This site on an anti-sigma factor antagonist from Streptomycetaceae poses a mixed chemical problem. Its helices and loops present a greasy, leucine-rich patch alongside histidine, serine, glutamate and arginine side chains. A binder has to cover the hydrocarbon while accommodating polar neighbours that would otherwise bond to water.

The target sequence: MHTLSVAITRQHDTVVLHPRGDVDHDSAPALTGVLEELDQSWRSLAVDLSSVPFMDSAGLHALLSLERRCRDRGVPLTLTGVGEQPGRLLELVGLAEFFTVAG

The starting binder, a nanobody: QLQLQESGPGLVKPSETLSLTCTVSGGSVSSPAYLFGWIRQPPGKGLEWIGHIFDGRFTKYNPSLENRVTISVDTSKNQFSLKLSSVTAADTAVYYCARLRIIDVFRGRVEVDYRGQGTLVTVSS

Computed backbone of the complex, before any changes:
Amino acid sequence: MHTLSVAITRQHDTVVLHPRGDVDHDSAPALTGVLEELDQSWRSLAVDLSSVPFMDSAGLHALLSLERRCRDRGVPLTLTGVGEQPGRLLELVGLAEFFTVAG
Amino acid sequence: QLQLQESGPGLVKPSETLSLTCTVSGGSVSSPAYLFGWIRQPPGKGLEWIGHIFDGRFTKYNPSLENRVTISVDTSKNQFSLKLSSVTAADTAVYYCARLRIIDVFRGRVEVDYRGQGTLVTVSS
């Protein structure tokens, strides 16, 4: 039903997640599960949403889960490439100012 | 099965704060994929969205009411609440608590998924 792939790139202490596809109820576990594959050496996380054309509220919950894990580790989370649909969803549910958004 | 029940005073004096509680059973008020919120229907008028809370902590309010509205959650009691300050007779309505689902992100449209029976609140001296 869903197709989501998550590529991981790394620059020094920063890990960047590159989900490609919709992030919704069916696919969100693939995004959150990726942290379990990472070692403990990273000190910053970014999520590049530029290839994510659609999210629903379950997808937002996945982003909140990533943020909580970063906060628990004392490292920053940044969202990049937020498209129109995910951006409007963030506004609609009251998350417009919660995440750090770059670029 | 999910059930929602409103409770609170049916009569509120002008300038005071309207305060309602919604008790959720058969599901969690902090369920991660859902919005919980309040809508109202003034006499002879259509439904008006008041606001909602996402993930038990992120709120969004109707711009026409936002300076007077607070929605909050008590997860230990599986409840969420509405406070509407500085009420006038225009705030007389049947108030419903609801679980909402987003149907059109671009138009900002939400749909009532589950709703309480409603409670009439009259603002009167």

Every structure and binding outcome here is computed rather than measured. Residues are numbered sequentially along each chain, not by an antibody scheme. Each round edits the binder and compares it with the template, the best design so far.

## Round 1: Positions 58 and 59

The variant with histidine in place of Phe58 and leucine in place of Thr59 is predicted to bind about as well, so the template stays. In the binder's CDR2 loop, histidine rests against the target's Leu64, Leu95 and Phe98 as phenylalanine does, suggesting that another flat ring can serve. Residue 59 only grazes the target either way.

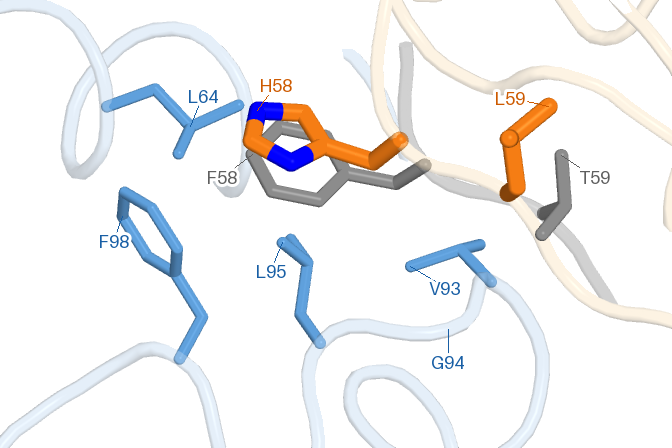
Histidine 58 and leucine 59 near target Leu64, Gly94, Leu95 and Phe98, with old side chains gray, new ones orange and target residues blue. Here and below, any dashes link polar atoms that lie close in one sampled model; only those that persist from model to model count as bonds in the text.

## Round 2: Position 52

The model estimates that valine in place of His52 greatly diminishes binding. This CDR2 histidine hydrogen-bonds to the backbone of target Leu92. Valine, shorter and without a polar group, cannot make that bond and finds no lasting contact.

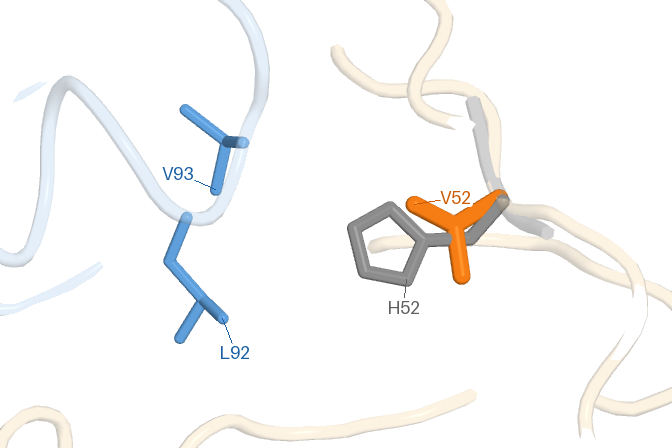
Valine in place of His52, near target Leu92 and Val93.

## Round 3: Position 55

Next comes glutamate in place of Asp55, and the predicted call is much stronger binding. Aspartate leans on target Leu64, whereas glutamate lies against target His61 and hydrogen-bonds to it. The charge is unchanged, so the extra carbon's reach probably helps. This CDR2 edit enters the template.

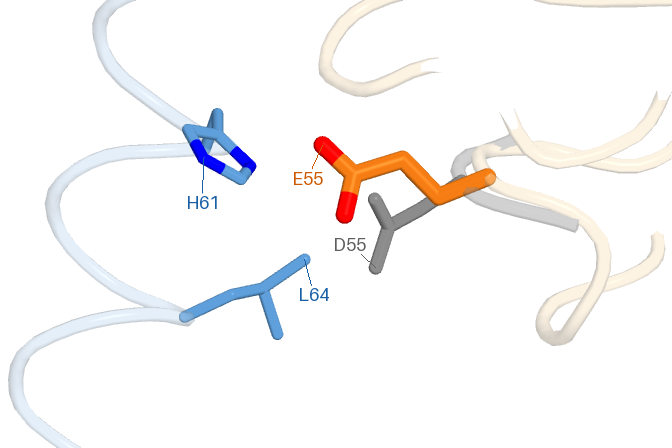
Glutamate in place of Asp55, near target His61 and Leu64.

## Round 4: Position 102

With leucine in place of Ile102, predicted binding suffers. In CDR3, isoleucine touches target Leu89 and Leu92, while leucine keeps only Leu92. The two side chains are equal in size, so the placement of the branch may matter.

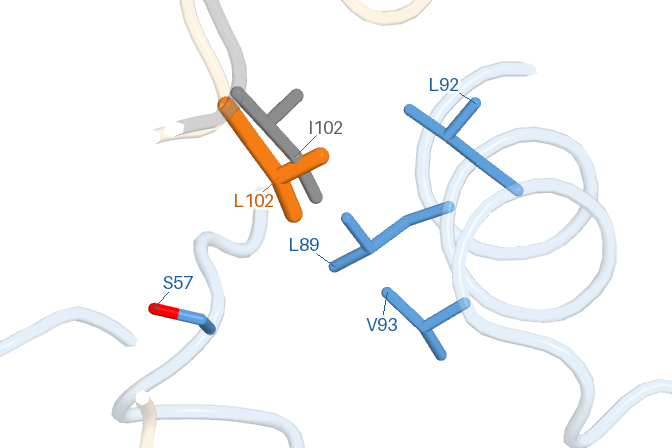
Leucine in place of Ile102, near target Leu89 and Leu92.

## Round 5: Position 106

If the binder acquires tyrosine in place of Phe106, the complex is expected to be about as stable as before. Either CDR3 ring lies against target Glu84, Gln85 and Arg88, and the binder's backbone still hydrogen-bonds to that arginine. The hydroxyl adds no evident contact, and phenylalanine stays.

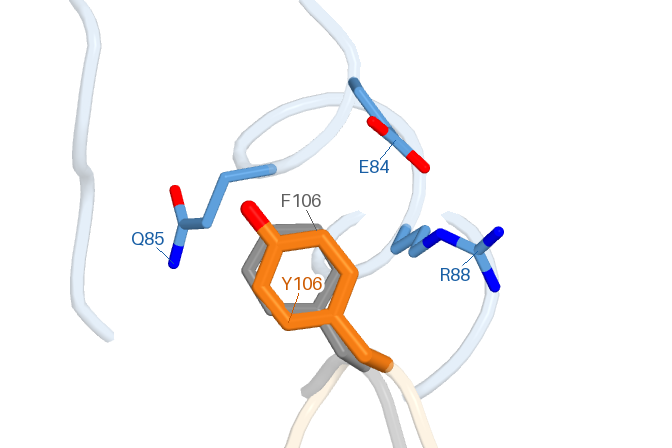
Tyrosine in place of Phe106, near target Glu84, Gln85 and Arg88.

## Round 6: Positions 34 and 101

Glutamine in place of Tyr34, together with valine in place of Arg101, is predicted to leave the nanobody better able to bind. Neither position, in CDR1 and CDR3 respectively, steadily touches the target before or after, so contacts do not explain the gain. Their separate contributions are unknown, and both edits carry forward.

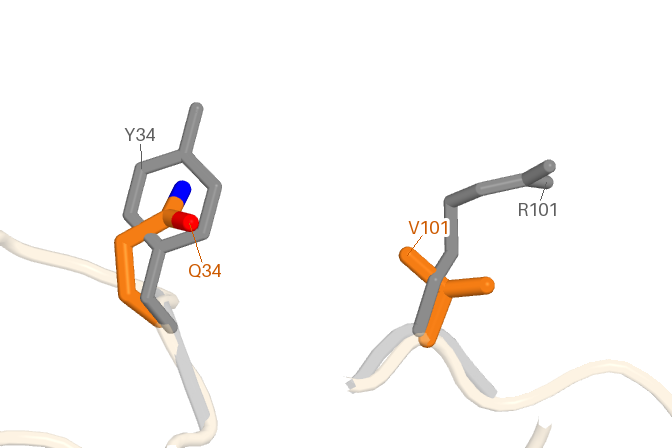
Glutamine 34 and valine 101, with no target residue close enough to draw.

## Round 7: Position 55

The model estimates that aspartate in place of Glu55 diminishes binding. Here aspartate also hydrogen-bonds to target His61, but it rests on target Leu64. The bond alone therefore seems insufficient to explain glutamate's advantage, which may come from lying against the histidine as well.

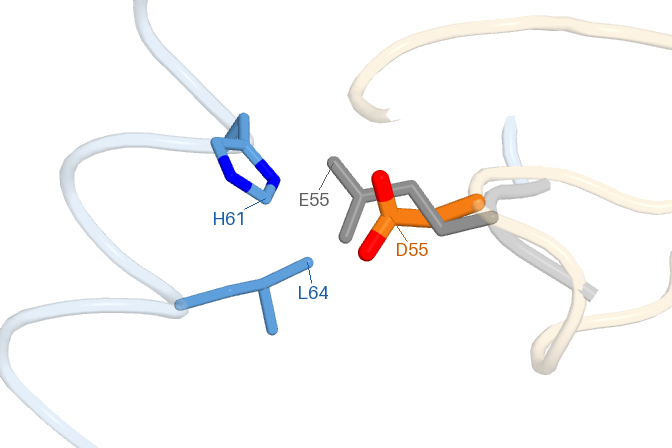
Aspartate in place of Glu55, near target His61 and Leu64.

## Round 8: Position 33

For threonine in place of Ala33, the predicted call is little change. Both CDR1 residues sit against target Ser57 and Ala58, although threonine loses the backbone hydrogen bond to that serine. There appears to be room for the extra bulk but no reward, so alanine stays.

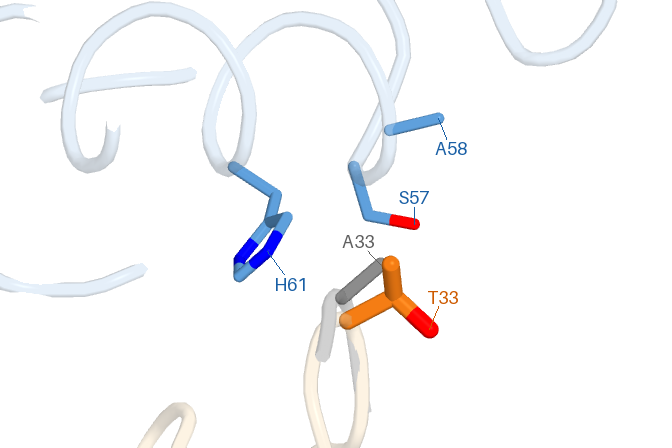
Threonine in place of Ala33, near target Ser57, Ala58 and His61.

## Round 9: Position 58

With leucine in place of Phe58, modelled binding suffers badly. Leucine still meets target Leu64, Leu95 and Phe98, so the partners alone do not explain the drop. Since histidine is tolerated in round 1, a flat aromatic shape plausibly matters more than greasiness.

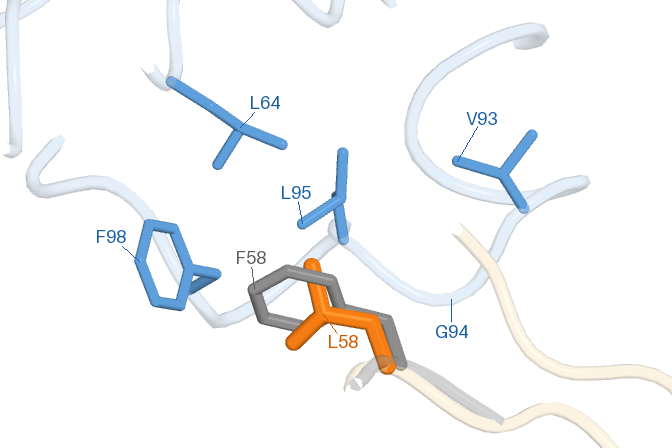
Leucine in place of Phe58, near target Leu64, Leu95 and Phe98.

## Round 10: Position 106

Given glutamine in place of Phe106, the complex is expected to remain about as stable. The ring's contacts with target Glu84, Gln85 and Arg88 disappear, while the backbone hydrogen bond to that arginine survives. The ring apparently contributes little, though the template keeps it.

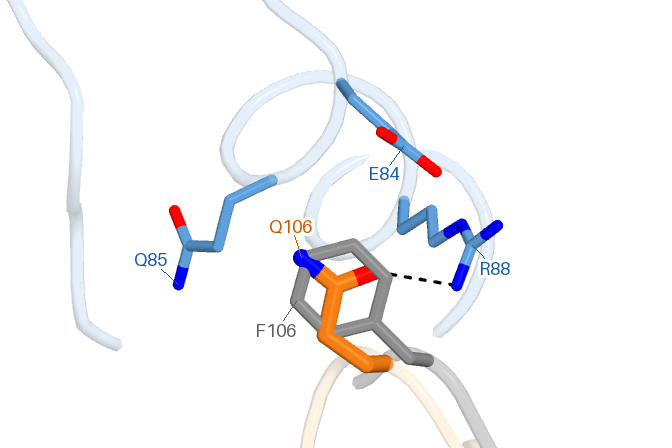
Glutamine in place of Phe106, near target Glu84, Gln85 and Arg88.

## Round 11: Position 102

The variant with valine in place of Ile102 is predicted to bind about as well and is not adopted. Valine reaches both target Leu89 and Leu92. Like isoleucine, and unlike leucine, it branches at the first side-chain carbon, which may suit this surface.

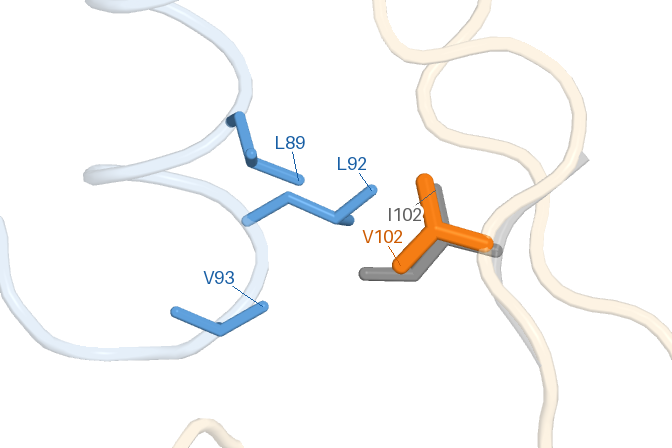
Valine in place of Ile102, near target Leu89, Leu92 and Val93.

## Round 12: Position 112

By the model's estimate, proline in place of Val112 boosts binding, and it joins the template. Neither residue has a persistent target contact. Proline restricts the backbone and might steady CDR3, but the contacts offer no clear explanation.

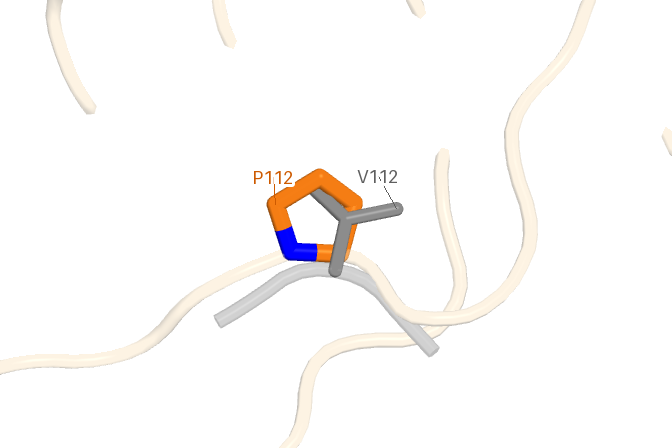
Proline in place of Val112, with no target residue close enough to draw.

## Round 13: Positions 55 and 102

This round pairs alanine in place of Glu55 with lysine in place of Ile102, and the prediction is sharply reduced binding. Alanine gives up the hydrogen bond and contact with target His61. Lysine, whose charge ill suits a greasy surface, loses touch with target Leu92. Either loss, or both, could be responsible.

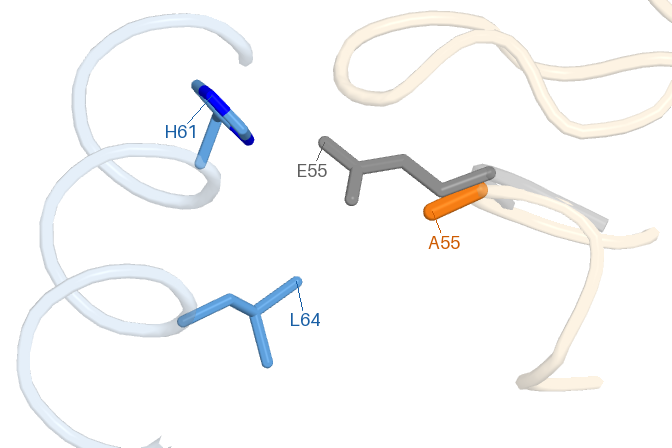
Alanine in place of Glu55, near target His61 and Leu64.

## Round 14: Positions 52 and 58

As for methionine in place of His52 with isoleucine in place of Phe58, computed binding suffers. Methionine touches target Leu92 but lacks histidine's bond to its backbone. Isoleucine keeps target Leu95 and Phe98 while trading Leu64 for Gly94. A hydrogen bond and a contacting ring vanish together, so their costs cannot be separated.

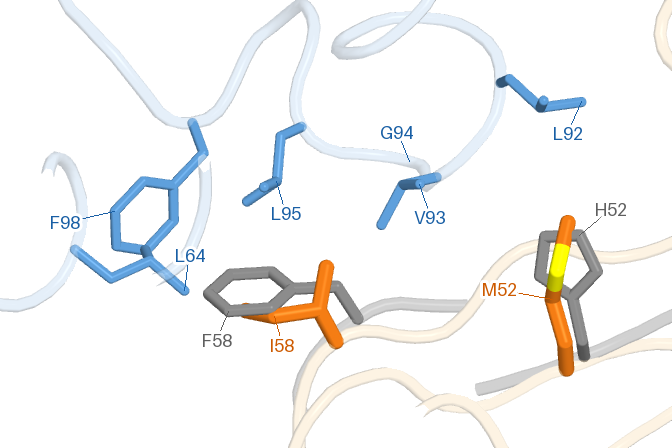
Methionine 52 and isoleucine 58, near target Leu64, Leu92, Gly94, Leu95 and Phe98.

## Round 15: Positions 58 and 60

If the binder takes aspartate in place of both Phe58 and Lys60, the complex is expected to be far less stable. Residue 58 retains only target Leu95, and residue 60 loses its hydrogen bond to the backbone of target Glu91. Negative charge is probably unwelcome beside both the hydrophobic patch and that glutamate.

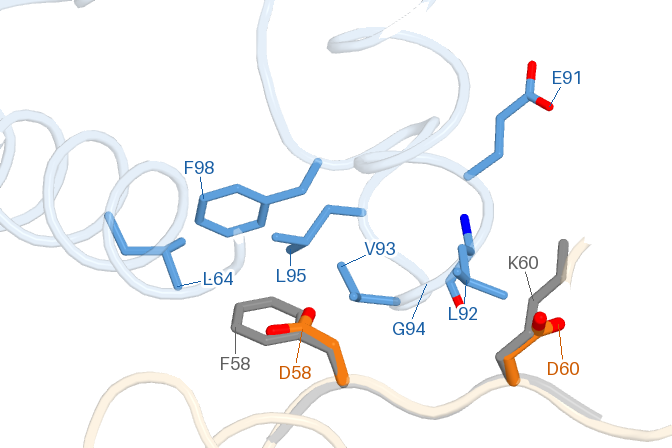
Aspartates 58 and 60, near target Leu64, Glu91, Leu95 and Phe98.

## Round 16: Position 106

On the current template, tyrosine in place of Phe106 is predicted to leave binding about the same. Contacts with target Glu84, Gln85 and Arg88 persist, including the backbone hydrogen bond. This agrees with round 5, and phenylalanine remains.

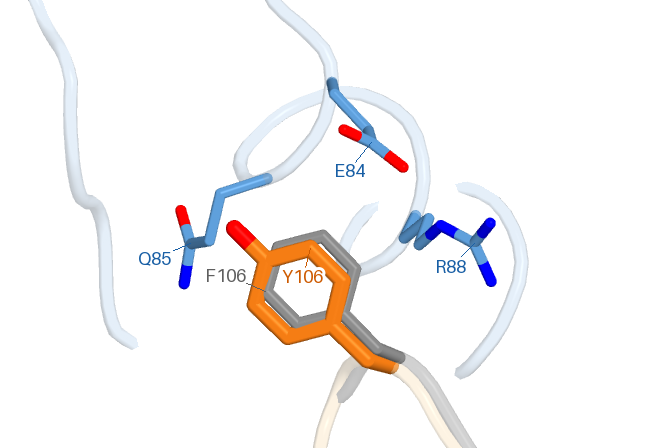
Tyrosine in place of Phe106, near target Glu84, Gln85 and Arg88.

## Round 17: Position 102

The model estimates that valine in place of Ile102 again makes little difference. In this template isoleucine touches only target Leu92, while valine also meets target Leu89. That added contact brings no evident benefit, so isoleucine stays.

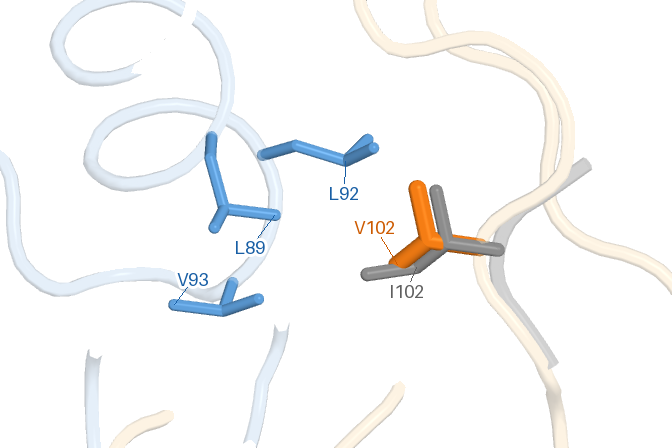
Valine in place of Ile102, near target Leu89, Leu92 and Val93.

## Round 18: Positions 54 and 57

For tryptophan in place of Phe54 with lysine in place of Arg57, both in CDR2, the predicted call is reduced binding. Phenylalanine nestles among target Ser57, Leu60, Leu64, Val93 and Leu95. Tryptophan keeps the hydrophobic partners, hydrogen-bonds to the serine and adds target His61. Lysine makes no steady contact, ending arginine's like-charge approach to target Arg68.

However, binder Lys60 loses its bond to target Glu91, and binder Leu35 leaves target Val93. The larger ring may displace its neighbours, though neither edit is tested alone.

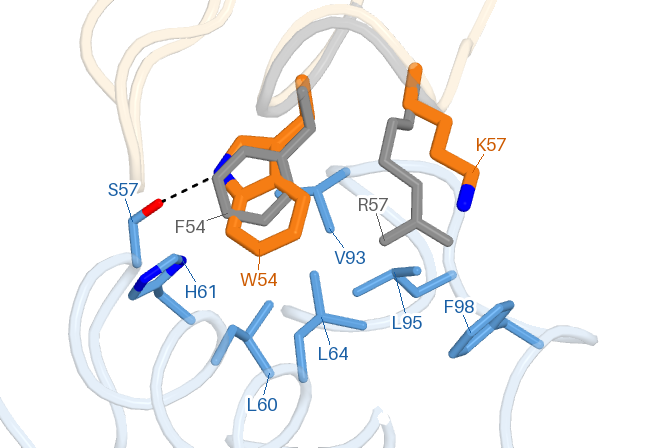
Tryptophan 54 and lysine 57, near target Ser57, Leu60, His61, Leu64, Val93 and Leu95.

## The resulting design

The best design is the template from round 12, predicted to bind far better than the start. It carries glutamine in place of Tyr34, glutamate in place of Asp55, valine in place of Arg101 and proline in place of Val112.

Its sequence: QLQLQESGPGLVKPSETLSLTCTVSGGSVSSPAQLFGWIRQPPGKGLEWIGHIFEGRFTKYNPSLENRVTISVDTSKNQFSLKLSSVTAADTAVYYCARLVIIDVFRGRVEPDYRGQGTLVTVSS

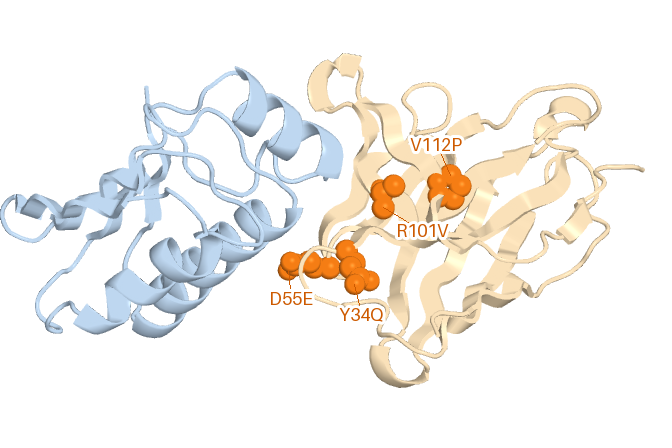
The whole final complex, with the target pale blue, the binder pale orange and side chains that differ from the start as orange spheres.

## What this target wants

The predictions favor a binder whose CDR2 covers the hydrophobic patch with rings, Phe54 and Phe58, and surrounds them with hydrogen bonds. The binder's His52 and Lys60 bond to the target's backbone, while its Glu55 has the length to lie against target His61.

In the binder's CDR3, they favor isoleucine or valine at 102, whereas 106 accepts phenylalanine, tyrosine or glutamine. Away from direct contact, they favor Pro112 and the pairing of Gln34 with Val101.

The clearest things to avoid are valine at 52, aspartate at 55 and leucine at 58 or 102. Charged residues at 58 or 102 and tryptophan at 54 also fare poorly in the predictions, though only alongside other edits.